# Fitting a helical minibinder to an Acidithiobacillus DUF985 protein

How can a binder cover oily side chains when charged ones lie right beside them? That is the problem posed by this site on a DUF985 domain-containing protein from Acidithiobacillus. Phenylalanine and proline rings offer nonpolar surface, while nearby arginines and aspartates need water or polar partners.

Target sequence: MVYREHPPARSNTFMSAQSKSIIQHLNLTTHPEGGWYRRLFCADSQISTPRGMRPTRTSIYYLLEHGQQSCWHVILSTEIWHFYAGGPLELVTYNPVTQQVQQRVLGDDREAGQLRRAVVPGKVWQCARSLGPYALLVCDVAPGFDFADFQFVRDIPDAQRHFQGEMAALQCFW

The binder has 66 residues and meets the site with helices 1 and 3.

Starting sequence: SREDLKRFIERAKRMLERMAEAYEEAFGDEEELEADPEKKAYAEDHLAQYEQLLRLYKRLKREYEQ

Modelled complex:
Amino acid sequence: MVYREHPPARSNTFMSAQSKSIIQHLNLTTHPEGGWYRRLFCADSQISTPRGMRPTRTSIYYLLEHGQQSCWHVILSTEIWHFYAGGPLELVTYNPVTQQVQQRVLGDDREAGQLRRAVVPGKVWQCARSLGPYALLVCDVAPGFDFADFQFVRDIPDAQRHFQGEMAALQCFW
Amino acid sequence: SREDLKRFIERAKRMLERMAEAYEEAFGDEEELEADPEKKAYAEDHLAQYEQLLRLYKRLKREYEQ
């Protein structure tokens, strides 16, 4: 799949009134990877993984405002992005083993080809941004999220070597 | 490898700093927190996540310094 660059969102000096209300009502906090989040669910059940015990599932609310992004990062578990409101959201993934790039647009406009959800397999690099004033999602991670499994791509040795060809335009998510 | 461990330790430290900043921004008004049990529960959950990462960081740093 070939990445197709979207036009940059126009600069907007206002935070959306909707995003401010959502952040307040859902009690979201800033996320280390970018955007806003709160843990929605952490399963009581546990599963053994090569890196130790993990909850069987975790879920977060995740919100990106215009001009914010989820920078290139990777986790070891499967993550599912569920579109909830606002958007659309651009989700880009890169498999560093196969070198395949995939772009998906999450949103509620089926005629435009927007998807309600997307699955990102473990160890696949991912990044995202809102193409509108904000995007609200739920992100499920199974086996559940743990910071020990998380890494920003900028911290991976020699990661910049992957930012050639299709990936060259995607350094904006670094 | 030892280099990978060092990078992980440095990443964990930066994430702990960001989580501490986010906690103060969102939950730093203790009067508001005491008045809102739901928000207090979210603050406690954030702190639990922070403490889990802090324990991991301390363990890895100890291993690195051996």

All structures and binding effects described here are predicted by a model, and none is an experimental result. Each trial mutates the incumbent, the best design so far, and is compared with it. Target residues are labelled as such; all others belong to the binder.

## Trial 1: D4->Q

With D4->Q in helix 1, predicted affinity rises sharply. Aspartate only grazes target P157, whereas the longer, neutral glutamine rests against it and is plausibly a better neighbor for a nonpolar ring. Further along the helix, R18 gains a hydrogen bond to the backbone of target P32 and is no longer near the like charge of target R154, so part of the benefit may be indirect. Q4 is carried forward.

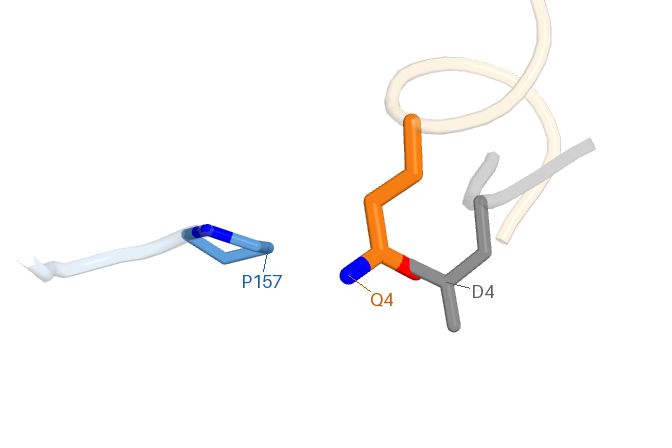
D4->Q beside target P157, with the old side chain gray, the new one orange and target residues blue. The close-ups each come from a single predicted structure, whose polar contacts are dashed; a bond that most other predictions lack is treated as absent in the text.

## Trial 2: D45->I

The calculation strongly disfavors D45->I in helix 3. Aspartate lies against target R39 and forms a salt bridge with it, but the isoleucine variant cannot be placed reliably. A branched hydrocarbon probably makes a poor partner for the arginine's charge. D45 stays.

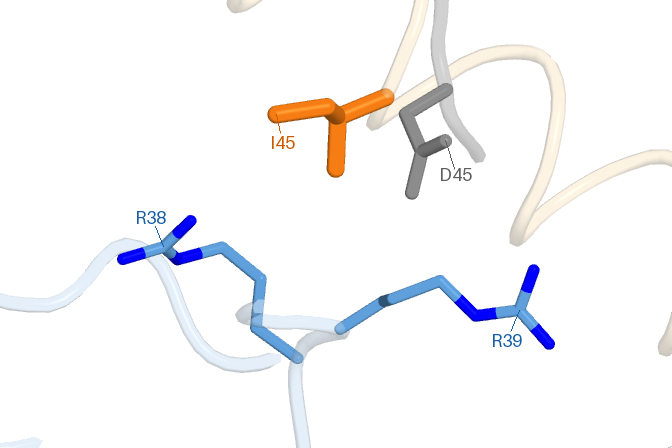
D45->I with target R38 and R39.

## Trial 3: R18->M and Q49->M

Together, R18->M in helix 1 and Q49->M in helix 3 underperform badly in silico. M18 still touches target P32 but cannot keep arginine's hydrogen bond to its backbone. M49 gives up a hydrogen bond to target Y37 while reaching target F145 and F147, and D45 loses its salt bridge. The added nonpolar contact apparently fails to compensate, though neither mutation can be blamed alone. Both are dropped.

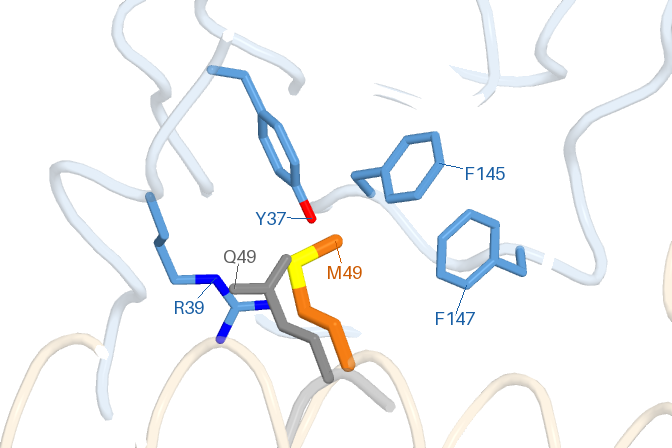
Q49->M among target Y37, R39, F145 and F147.

## Trial 4: F8->R, R11->K and L56->R

Predicted affinity falls steeply with F8->R and R11->K in helix 1 plus L56->R in helix 3. In the incumbent, L56 covers target F147 and A148, F8 skims the same patch, and R11 pairs with target D155. The variant has no dependable binding geometry. Bringing positive charges to a nonpolar patch is one plausible cause, and the incumbent stands.

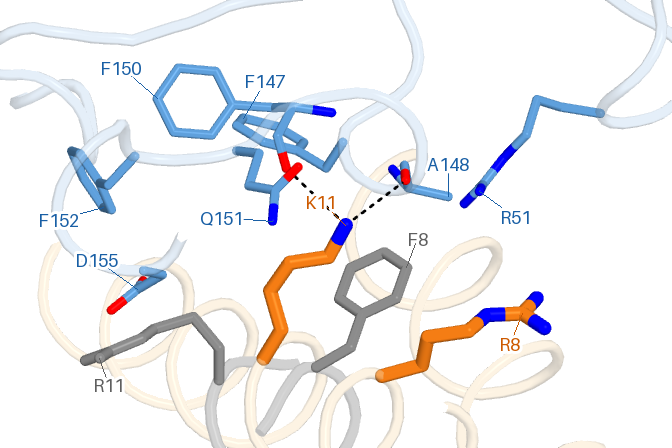
R11->K and F8->R with target residues including F147, F150, F152 and D155.

## Trial 5: M19->F and Q52->I

The pairing of M19->F in helix 1 with Q52->I in helix 3 is heavily disfavored by the calculation. M19 normally leans on target P32, and Q52 hydrogen-bonds to target D146. The variant's placement is uncertain, but isoleucine's side chain cannot make that bond, and a rigid ring may not fit where methionine bends. Neither mutation is kept.

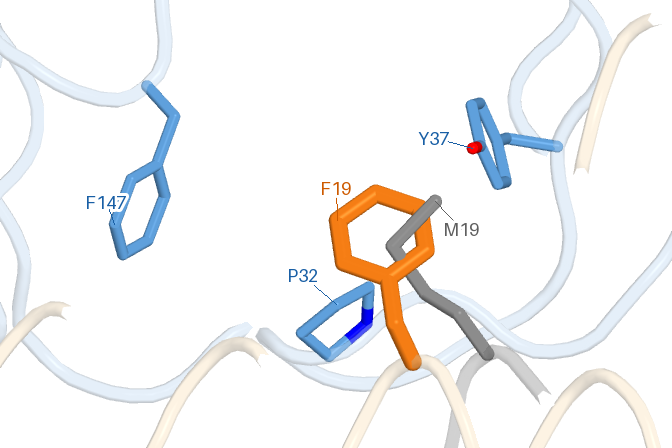
M19->F near target P32, Y37 and F147.

## Trial 6: L56->I

L56->I underperforms in silico. Both isomers contact target F147 and A148, while on the other helix R11 gains contact with target R154 and R18 loses its packing against target P32. The local contacts do not explain the decline, and leucine stays.

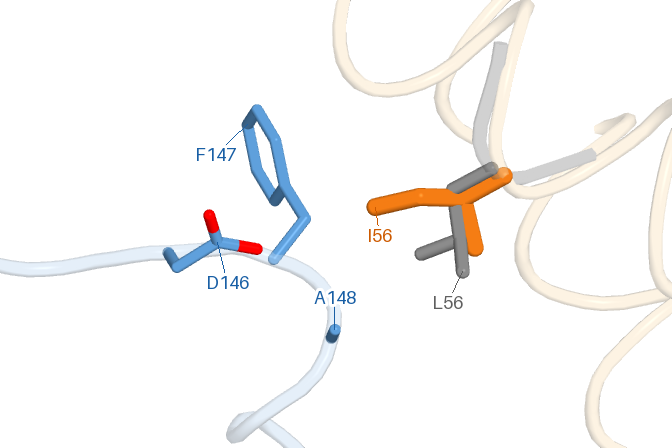
L56->I beside target D146, F147 and A148.

## Trial 7: M15->E, H46->T and L56->Y

When M15->E in helix 1 joins H46->T and L56->Y in helix 3, predicted affinity falls far below the incumbent's. Beforehand, M15 sits against target P32 and F147, L56 meets target F147 and A148, and H46 hardly reaches the target. No reliable complex emerges afterward. Burying glutamate between nonpolar rings could be costly, although its effect is not isolated. The set is discarded.

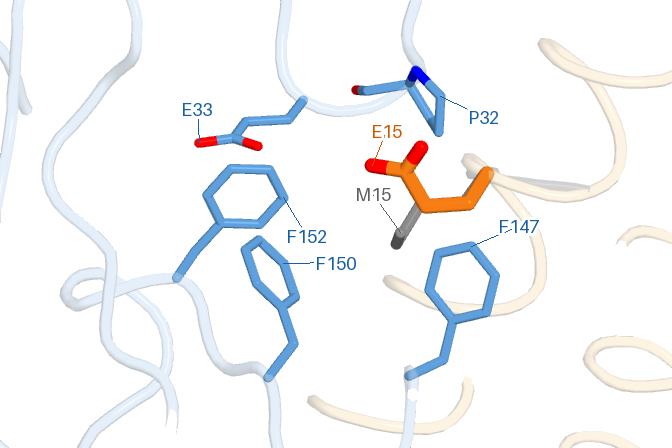
M15->E laid onto the incumbent's pose, with target P32, E33, F147, F150 and F152.

## Trial 8: F8->L, R18->V and Y42->V

The variant with F8->L and R18->V in helix 1 and Y42->V in helix 3 outperforms the incumbent in silico. L8 settles against target Q151, where F8 made only glancing contacts nearby. V18 keeps touching target P32 without the backbone hydrogen bond, and V42 preserves tyrosine's contacts with target N27 and R38. Elsewhere, K39 reaches target N27 and Q52 loses its bond to target D146.

Compact aliphatic side chains may let the helices seat more comfortably, but the credit belongs to the group. All three mutations are carried forward.

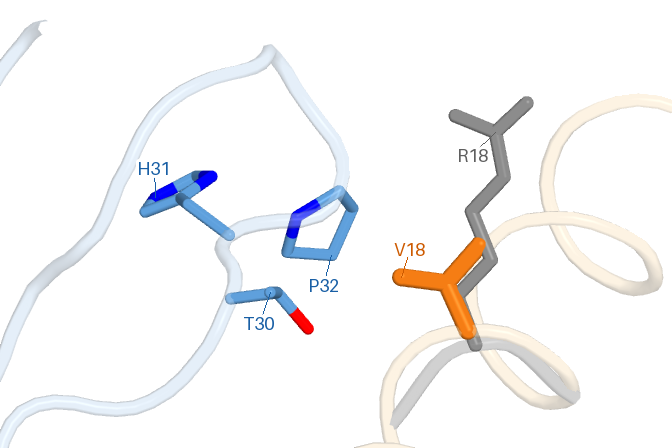
R18->V next to target T30, H31 and P32.

## Trial 9: M19->Y

M19->Y is strongly disfavored by the calculation. Tyrosine retains methionine's contacts with target P32 and F147 and adds packing and a hydrogen bond with target Y37. Meanwhile, R11 exchanges its salt bridge to target D155 for a bond to the backbone of target F150. The bulky ring may force adjustments that cost more than its new contacts return. M19 remains.

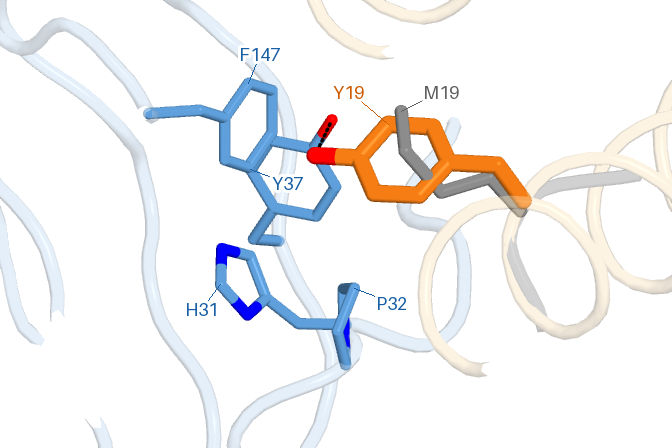
M19->Y among target H31, P32, Y37 and F147.

## Trial 10: V18->M

Predicted affinity falls with V18->M. Methionine keeps the contact with target P32 and extends to target F152, but R11 loses touch with that ring and Q4 leaves target P157. The longer side chain may compete for surface that R11 already covers. Valine is retained.

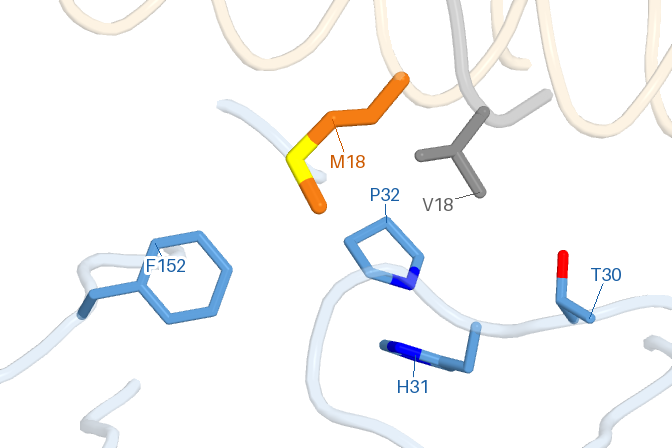
V18->M with target T30, H31, P32 and F152.

## Trial 11: V18->M, Q49->E and Q52->H

Combined, V18->M, Q49->E and Q52->H underperform by a wide margin in silico. M18 still meets target P32, and E49 keeps the hydrogen bond to target Y37 but no longer lies against it. H52 bonds to target D146 in place of the backbone of target F147. V18->M is already unfavorable alone, and a new charge near aromatic rings may add to the cost. The incumbent holds.

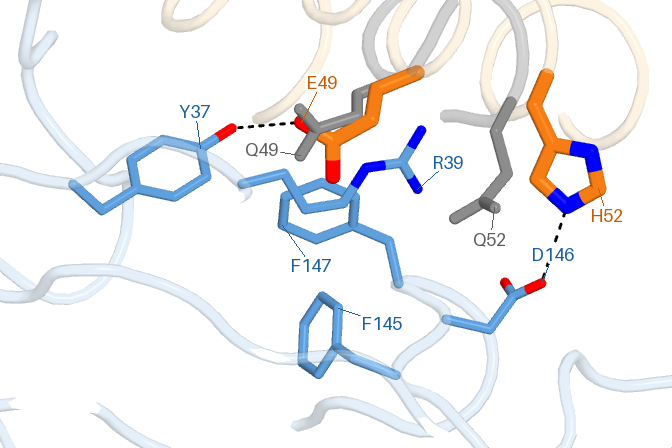
Q49->E and Q52->H with target Y37, R39, F145, D146 and F147.

## Trial 12: R11->Q, D45->P and L53->K

A large fall in predicted affinity follows R11->Q in helix 1 with D45->P and L53->K in helix 3. The mutations remove the charges that pair with target D155 and R39, and put lysine where leucine covers target F147. Proline can also disrupt a helix. Any of these could explain why the variant finds no convincing position, and none is kept.

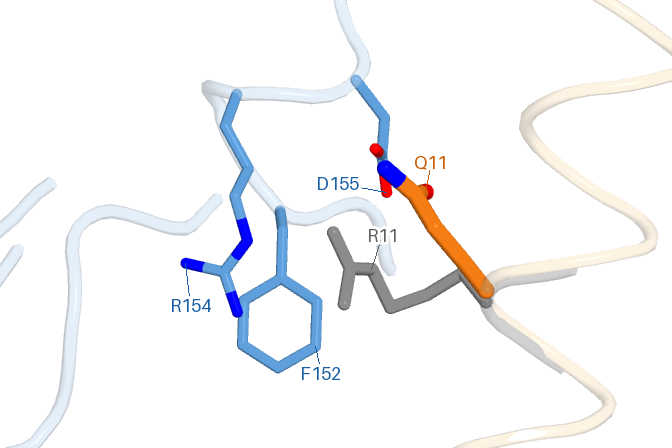
R11->Q laid onto the incumbent's pose, near target F152, R154 and D155.

## Trial 13: R7->K, A22->Y and K39->E

The calculation heavily disfavors R7->K and A22->Y in helix 1 together with K39->E in helix 3. In the incumbent, R7 is marginal to the interface, A22 brushes target T29 and T30, and K39 touches target N27. Tyrosine may be too large for alanine's space, but with the variant's geometry unresolved this is conjecture. The incumbent is unchanged.

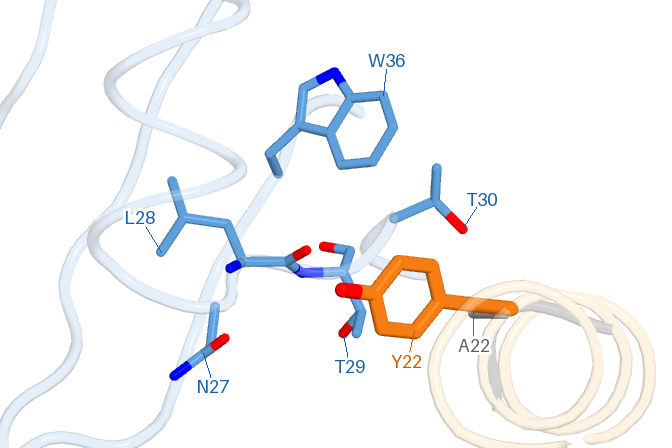
A22->Y laid onto the incumbent's pose, with target N27, L28, T29, T30 and W36.

## Trial 14: M15->W, Q52->H and L56->Y

Predicted affinity holds roughly level with M15->W, Q52->H and L56->Y. Tryptophan keeps methionine's contacts with target P32 and F150 and adds target H31, F145 and F147. Y56 covers the same residues as leucine, H52 trades the backbone bond to target F147 for a bond to target D146, and Q4 loses target P157. Gains and losses may cancel, and the incumbent keeps its place.

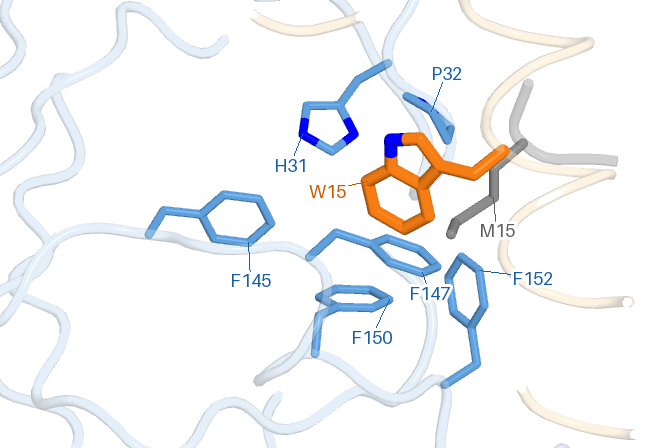
M15->W among target H31, P32, F145, F147, F150 and F152.

## Trial 15: Q49->S

Q49->S underperforms severely in silico. Glutamine lies along target Y37 and R39 and hydrogen-bonds to the tyrosine, whereas serine scarcely reaches target Y37 or F147. Although still polar, it seems too short to fill this space. The mutation is dropped.

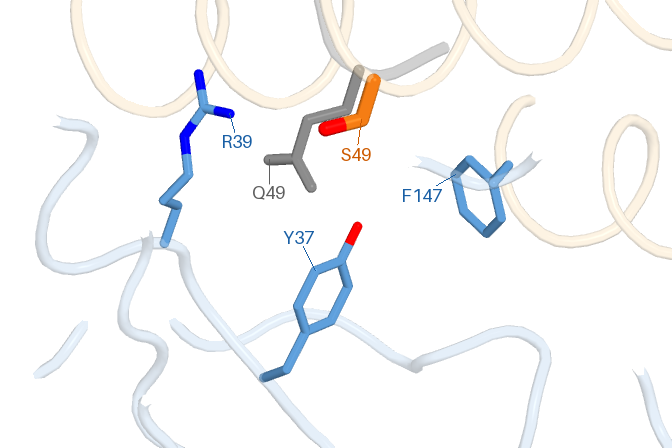
Q49->S with target Y37, R39 and F147.

## Trial 16: Q52->H and L56->E

With Q52->H and L56->E, predicted affinity falls sharply. H52 again bonds to target D146 instead of the backbone of target F147. E56 loses leucine's hold on target F147 and only grazes target A148, and the binder shifts position. A carboxylate probably suits this nonpolar patch poorly, though histidine may share the blame. Neither is adopted.

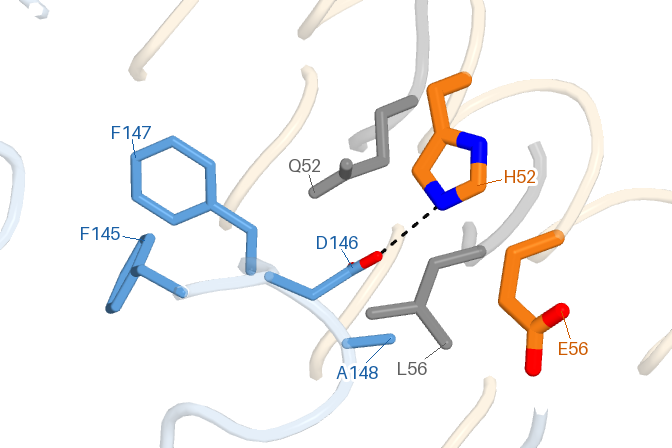
Q52->H and L56->E along target F145, D146, F147 and A148.

## Trial 17: L53->M

The calculation strongly disfavors L53->M. Either side chain contacts target F147, and the visible loss is Q49's packing against target Y37. Leucine's branched shape may matter, but the contacts do not account for so large an effect. L53 stays.

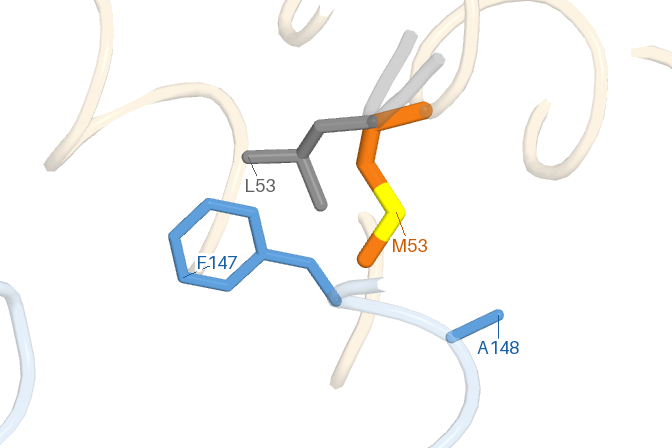
L53->M beside target F147 and A148.

## Trial 18: M19->D

For M19->D, predicted affinity falls steeply. Methionine spans target P32 and F147, while the aspartate variant cannot be positioned with any certainty. A short, charged side chain would probably leave a gap and be costly to strip of water. Methionine is kept.

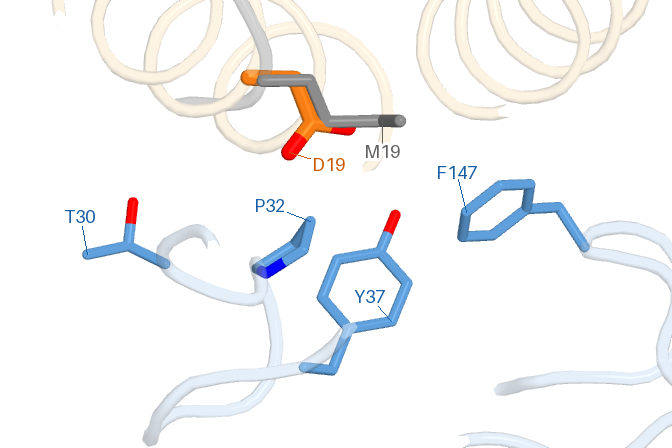
M19->D laid onto the incumbent's pose, with target T30, P32, Y37 and F147.

## Trial 19: Q49->L and L56->Y

Q49->L with L56->Y outperforms the incumbent in silico. L49 forgoes the hydrogen bond to target Y37, stays against target Y37 and R39, and adds target F147. Y56 maintains contact with target F147 and A148. D45 loses its salt bridge but still touches target R39. Fuller coverage of target F147 may outweigh the lost polar bonds, although neither mutation is tested alone. Both are carried forward.

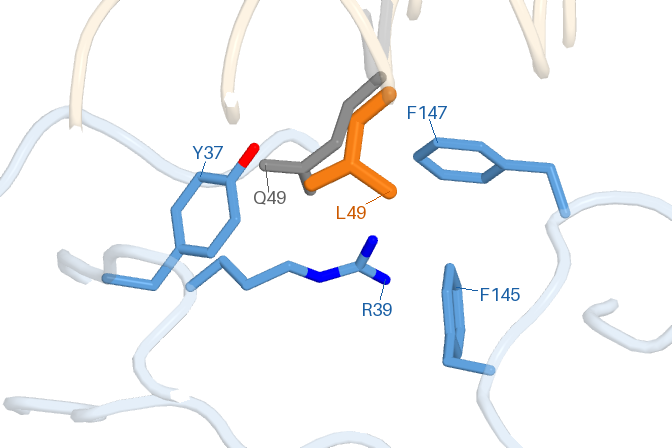
Q49->L among target Y37, R39, F145 and F147.

## The resulting design

The best design overall carries D4->Q, F8->L, R18->V, Y42->V, Q49->L and L56->Y. Its predicted affinity is far above that of the start, and its interface is modelled with confidence.

Final sequence: SREQLKRLIERAKRMLEVMAEAYEEAFGDEEELEADPEKKAVAEDHLALYEQLLRYYKRLKREYEQ

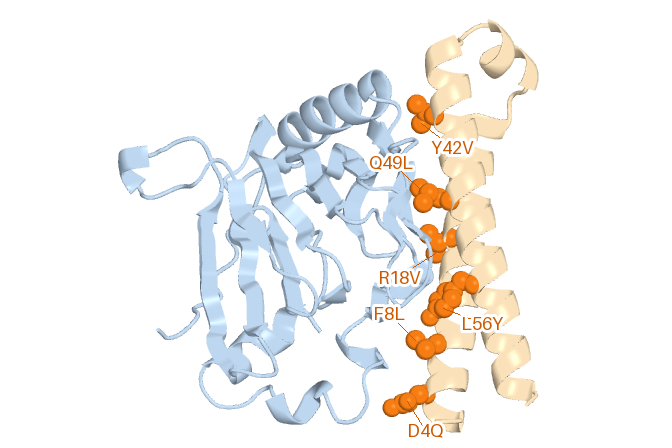
The final complex, with the target pale blue, the binder pale orange and side chains that differ from the start as orange spheres.

## What this target wants from a binder

The predictions favor a nonpolar center built around target P32 and F147. Helix 1 supplies M15, V18 and M19, and helix 3 supplies L49, L53 and Y56. Shape appears to matter as well as oiliness: valine is preferred to methionine at 18, methionine to tyrosine or aspartate at 19, and leucine to methionine at 53. Position 49 seems to need more reach than serine offers. Position 56 accepts leucine or, alongside L49, tyrosine, but fares worse with isoleucine.

Around this center, the favored design places neutral Q4 against target P157 and compact aliphatic residues at 8 and 42. Polar partners face the target's charges: R11 meets target D155, Q52 meets target D146, and D45 meets target R39, even though that last salt bridge is not always present.

The predictions argue against a nonpolar replacement such as isoleucine at 45, aromatic rings at 19, and charges at 15, 19, 49, 53 or 56, though the evidence on charge comes mostly from combined mutations. Extra contacts alone are a poor guide to predicted affinity, so each side chain is best judged together with what its neighbors gain or lose.